A methionine lies along a strand of this Roadblock/LAMTOR2 domain-containing protein from unclassified Deltaproteobacteria, offering a binder both a greasy side chain to cover and a backbone to pair with. Our starting design, a 78-residue minibinder, does both.

Target sequence (possibly one domain of the protein): MDQETLRQVHNILHSIVRQGMGRVGFMLNQNGRLIAHVGSSPSFHPQARFSEMTEGEEGENVYMSGIEDRYIVGVVFGELVTMETVRDAVEAARPQLTQVLSPYLPR

Starting binder: MKKSVLELFRELMQKHSDVILRAMRTPLIVRRSDIDESVIERAKKILEEGSGGYSDKKVARIFAVIFFFFSLFFSEEQ

Every structure and verdict here is computed by a model, and none is measured in a lab. Each mutant is made from, and compared with, the best design so far, the incumbent. Mutated positions belong to the binder, and the residues they touch belong to the target.

## Mutant 1

What does L21T/R25S/F70R do? In the first helix, L21 rests against Q30, D69, R70 and I72, and R25 forms a salt bridge with D69. F70, in the third helix, has no lasting contact.

Prediction: A much weaker binder is expected, with no reliable pose. Losing a hydrophobic contact and a salt bridge together may be too much.

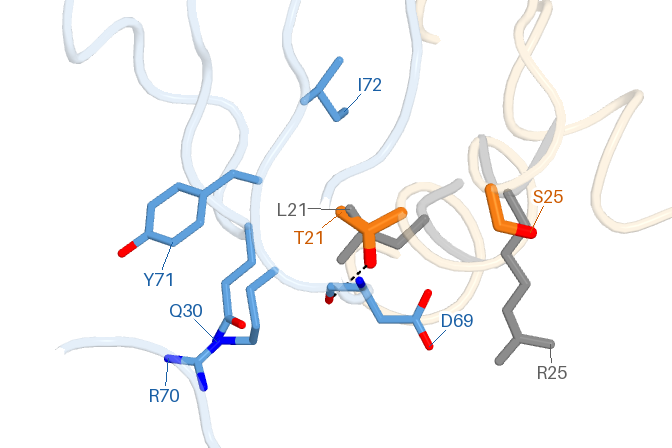
L21T and R25S near target Q30, D69 and I72, with old side chains gray, new ones orange and target residues blue. Only one of the repeated predictions is pictured each time, with dashes for its possible hydrogen bonds; the discussion ignores those that don't recur across predictions.

## Mutant 2

How does R25K/R31L/A64L fare? R25 pairs with D69, strand residue R31 touches N61, and A64 in the third helix meets the target's M64.

Prediction: Binding is sharply reduced in the model, which cannot place the binder confidently. Lysine keeps the charge, so shorter reach or either new leucine could be responsible.

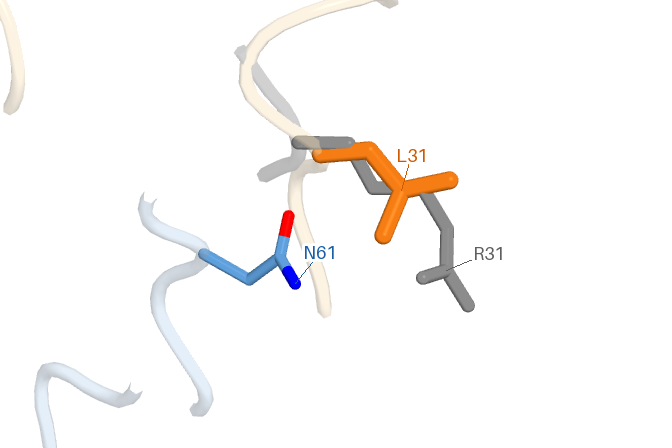
R31L beside target N61.

## Mutant 3

What about F9Y/L21F, both in the first helix? F9 lies against G32, and L21 against Q30, D69, R70 and I72.

Prediction: This is expected to be a stronger binder, and it becomes the incumbent. Y9 adds a hydrogen bond to the G32 backbone, while F21 keeps leucine's partners and gains Y71. The hydroxyl, the larger ring or both may help.

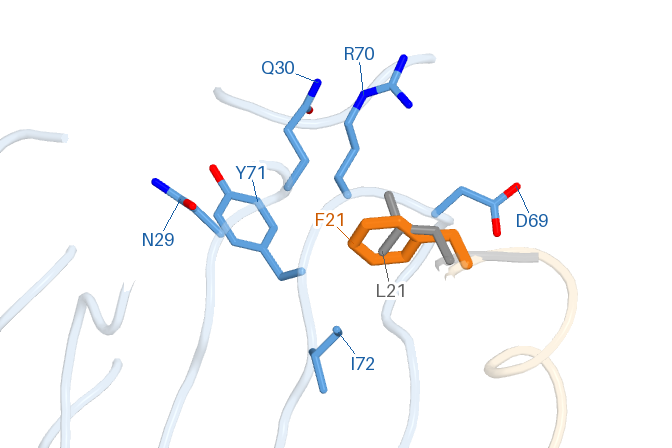
L21F among target Q30, D69, R70, Y71 and I72.

## Mutant 4

Does F69M/F70L matter? Neither third-helix phenylalanine touches the target consistently.

Prediction: Modelled binding improves, and both mutations are carried forward. The replacements make no steady contact either, so the contacts leave this gain unexplained.

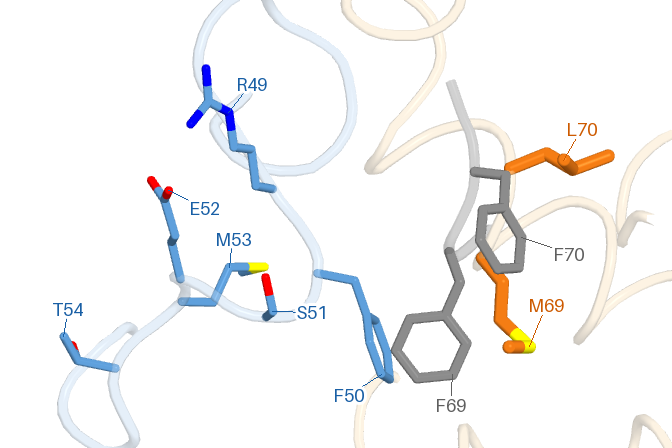
F69M and F70L, shown with target residues R49 through T54.

## Mutant 5

What follows from R10V/S17T/L72F? In the first helix, R10 sits near the like-charged R33 and S17 grazes Q30. L72, in the third, contacts F50.

Prediction: Binding is predicted to be about the same, and the incumbent stays. V10 removes the charge pairing, T17 still grazes Q30, and F72 only brushes L34. The binder's I35 also loses F50, so small gains and losses may cancel.

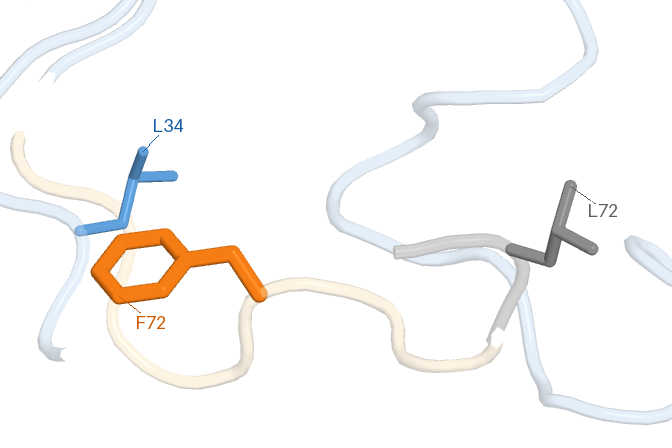
L72F near target L34, with the old binder laid onto the new pose.

## Mutant 6

How about M24Y/P27R/L72R? M24 in the first helix covers M64 and I72 and shares a backbone hydrogen bond with G66. Loop residue P27 leans on Y63, and L72 on F50.

Prediction: Expected binding falls steeply, and no dependable pose emerges. Three nonpolar contacts change at once, so none can be singled out.

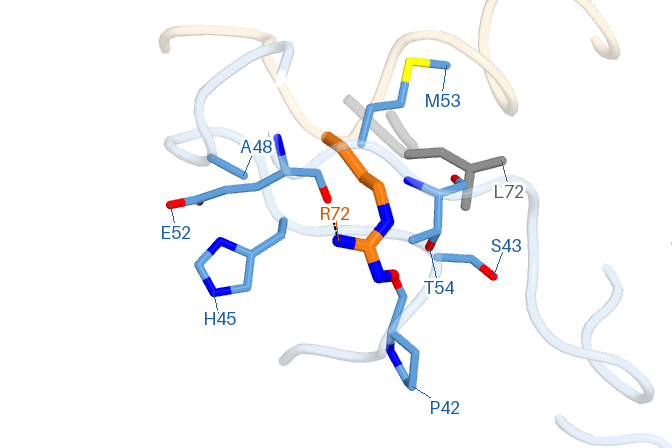
L72R with target S43, H45, M53 and their neighbors.

## Mutant 7

What happens with R25I/F68A/E76T? R25 bridges to D69, F68 in the third helix touches E60 and V62, and E76 in the tail forms a salt bridge with R49.

Prediction: The mutant is expected to be a far weaker binder, without a settled pose. Removing two salt bridges and an aromatic ring is a plausible cause.

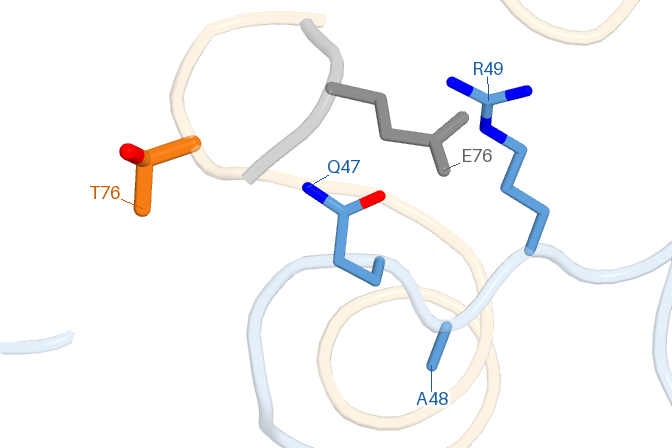
E76T near target Q47, A48 and R49, with the mutant laid onto the earlier pose.

## Mutant 8

Where does F21W/A64E/F73S lead? F21 contacts Q30, D69, R70, Y71 and I72, and A64 meets the target's M64. F73, in the third helix, has no regular partner.

Prediction: Computed binding is greatly reduced, and the pose is uncertain. Tryptophan may be too large, or glutamate may sit poorly against methionine.

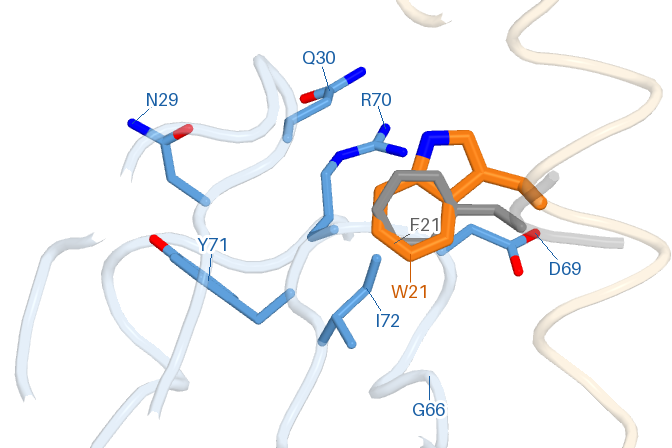
F21W among target Q30, D69, R70, Y71 and I72.

## Mutant 9

And P27Y/A64G? P27 touches Y63 just before the binder's strand, and A64 touches the target's M64.

Prediction: The model expects much weaker binding and finds no convincing placement. Proline stiffens loops and alanine favors helices, so either replacement could loosen the binder's shape.

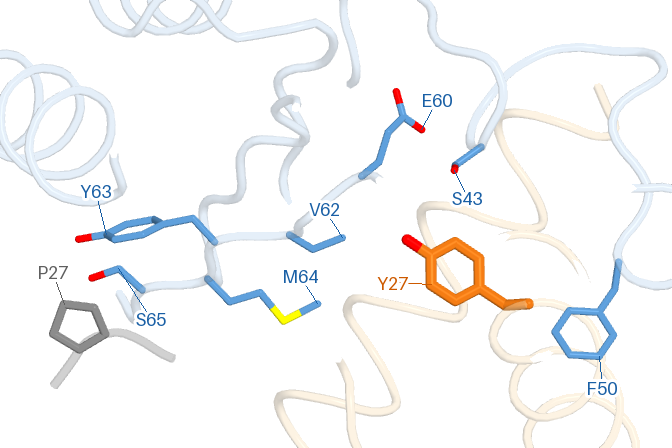
P27Y near target V62, Y63 and M64, with the mutant laid onto the earlier pose.

## Mutant 10

What does L28I/S71M/L72R bring? Strand residue L28 pairs its backbone with M64. In the third helix, S71 has no steady partner and L72 contacts F50.

Prediction: Predicted binding is improved, making this the incumbent. I28 keeps the pairing, and M71 reaches S43, F44, V62 and V76. R72 touches M53 and makes a backbone hydrogen bond with S43.

In the binder's tail, F74 and E76 gain L34, and E76 hydrogen bonds to H10, although the binder's I35 and A64 lose their contacts. Methionine filling a largely hydrophobic patch is an attractive but unisolated explanation. L72R also appeared in mutant 6, so it is evidently tolerable in the right company.

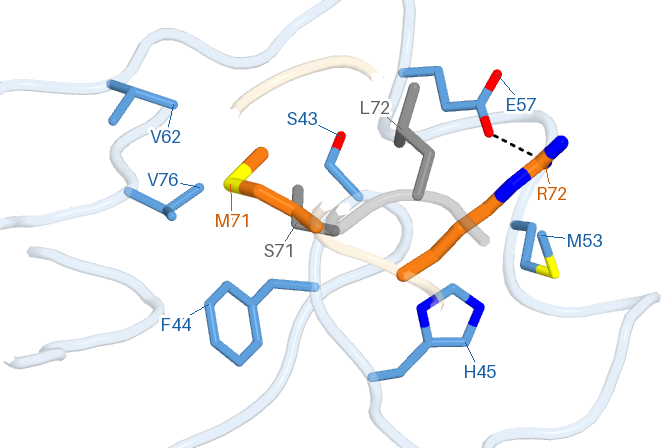
S71M and L72R with target S43, F44, M53, V62 and V76.

## Mutant 11

What is the effect of F67I/E76Q? F67, in the third helix, covers F26, L28 and M64. E76 hydrogen bonds to H10 and H37 and rests against L34 and A36.

Prediction: A weaker binder is expected. The pose shifts, with I67 keeping the same partners but Q76 moving over to hydrogen bond with T54. The histidines may prefer a carboxylate, though the lost ring could also matter.

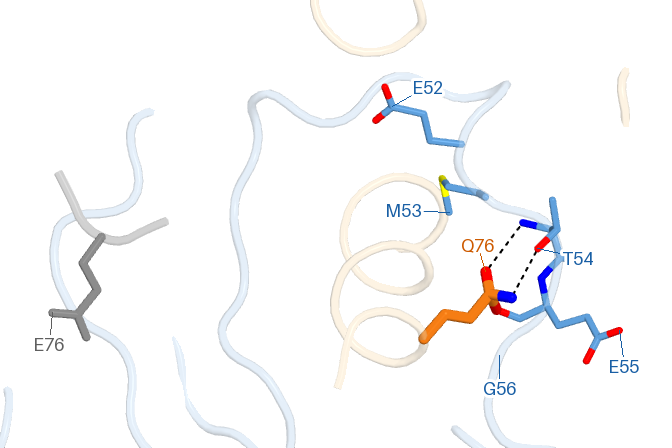
E76Q near target T54, with the old binder laid onto the new pose.

## Mutant 12

How does R10K/P27L compare? R10 lies near the positive R33, and P27 against Y63.

Prediction: Modelled binding drops substantially. K10 has no steady contact and L27 adds M83, while the binder's E76 loses H10, L34 and A36. Since mutant 5 tolerated a change at position 10, the lost proline is the likelier culprit.

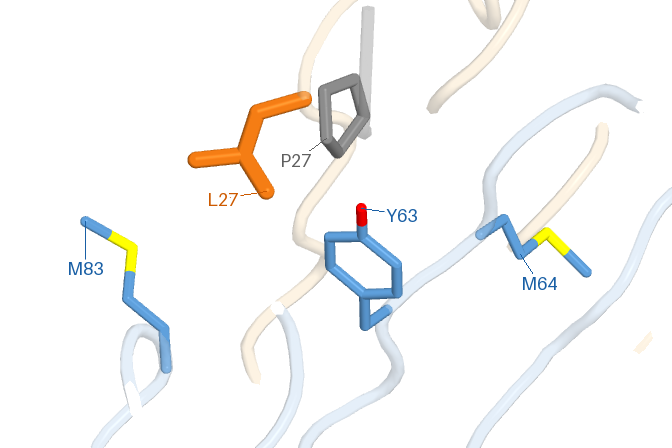
P27L with target Y63, M64 and M83.

## Mutant 13

What comes of R32E/F74P? Both sit in loops, R32 touching E58 and F74 touching L34.

Prediction: Predicted binding is essentially unchanged, so the incumbent stands. E32 hydrogen bonds to the E60 backbone, and P74 meets H45. The binder's M71 loses S43 and V62 while its F63, A64 and F67 gain contacts, perhaps an even trade.

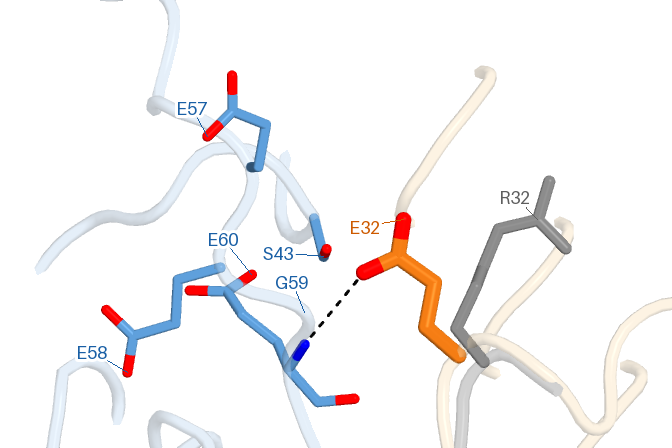
R32E near target E58, G59 and E60.

## Mutant 14

And R32E/I35L? R32 touches E58, while I35, also in a loop, now has no stable partner.

Prediction: Expected binding holds about level, and neither mutation is kept. E32 again bonds to the E60 backbone, and L35 makes no steady contact. The binder's E76 loses H10, L34 and A36, so those losses alone probably do not explain mutant 12.

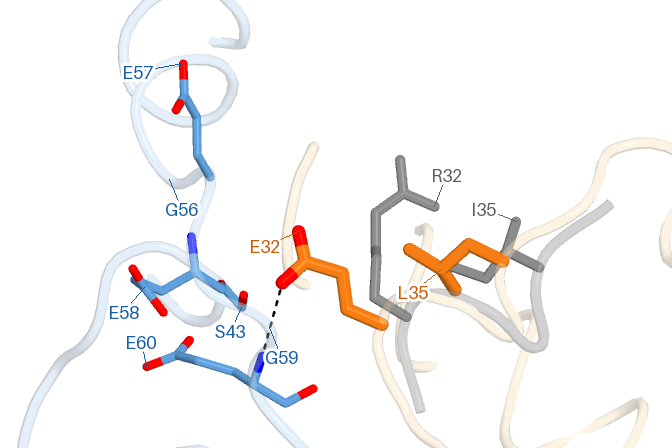
R32E and I35L, shown with target E58, G59 and E60.

## Mutant 15

What does Y9S/F67Y/E77D change? Y9 hydrogen bonds to the G32 backbone, and F67 covers F26, L28 and M64. In the tail, E77 forms a salt bridge with R33 and a backbone bond with L34.

Prediction: Binding is predicted to be reduced. Y67 keeps its partners, but S9 and D77 both lose hold, probably because they are too short.

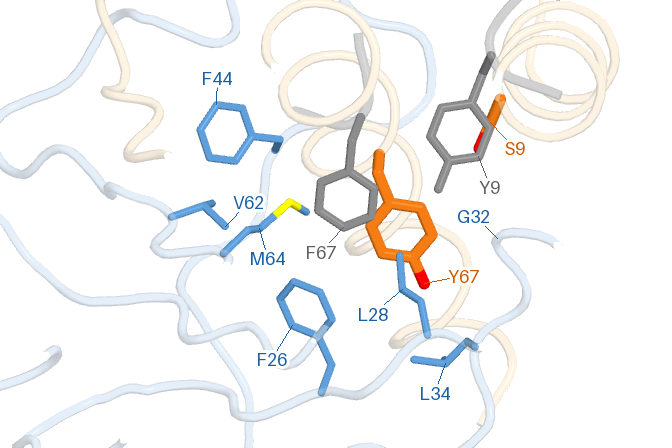
F67Y and Y9S with target F26, L28, G32 and M64.

## Mutant 16

How does Y9R/I28Y/F67Y do? Y9 lies against G32 and bonds to its backbone, I28 pairs with M64, and F67 covers F26, L28 and M64.

Prediction: This is expected to be a much weaker binder. R9 and Y28 keep the hydrogen bonds, but the pose shifts, position 9 loses its packing and Y67 loses F26. Extra bulk on the strand may contribute.

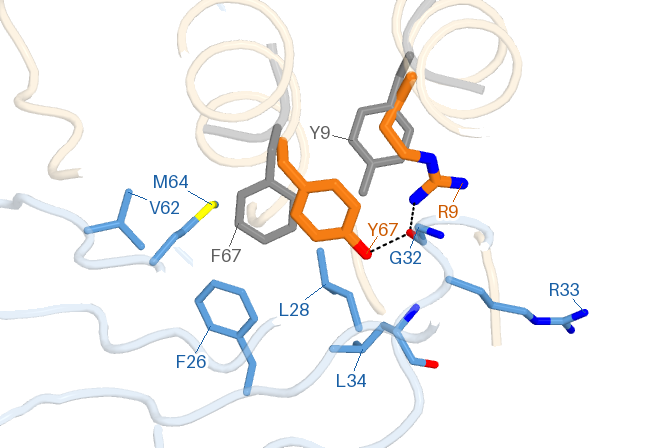
F67Y and Y9R with target F26, L28, G32 and M64.

## What this target wants

The best design is mutant 10, carrying F9Y/L21F/L28I/F69M/F70L/S71M/L72R. It has a confidently modelled interface and is expected to be a far stronger binder than the start.

Final binder: MKKSVLELYRELMQKHSDVIFRAMRTPIIVRRSDIDESVIERAKKILEEGSGGYSDKKVARIFAVIFFMLMRFFSEEQ

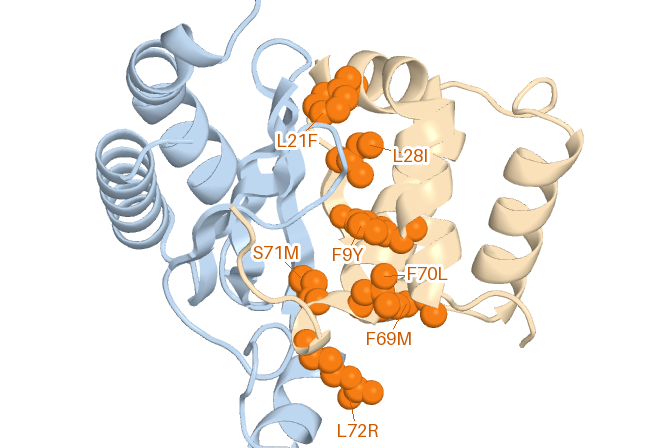
The final complex, target pale blue and binder pale orange, with side chains changed from the start as orange spheres.

The predictions favor a binder strand whose residues 28 and 30 pair with the target's M64 and V62 backbone, with hydrophobic I29 against Y63 and M83. In the first helix, they favor Y9 at G32, M13 beside it, F21 and M24 over I72, and R25 opposite D69.

In the third helix, the favored design covers the target's F26, L28, F44, V62 and M64 with hydrophobic F67, F68 and M71. Its tail offers glutamates, E76 to H10 and H37 and E77 to R33. Binder positions 10, 32 and 35 appear more forgiving.

The predictions argue against replacing the binder's R25, P27 or A64, since every mutant that does so has much weaker modelled binding. They also disfavor trading away its Y9 or F67. All these mutations come in combinations, so the advice for any one position remains an inference.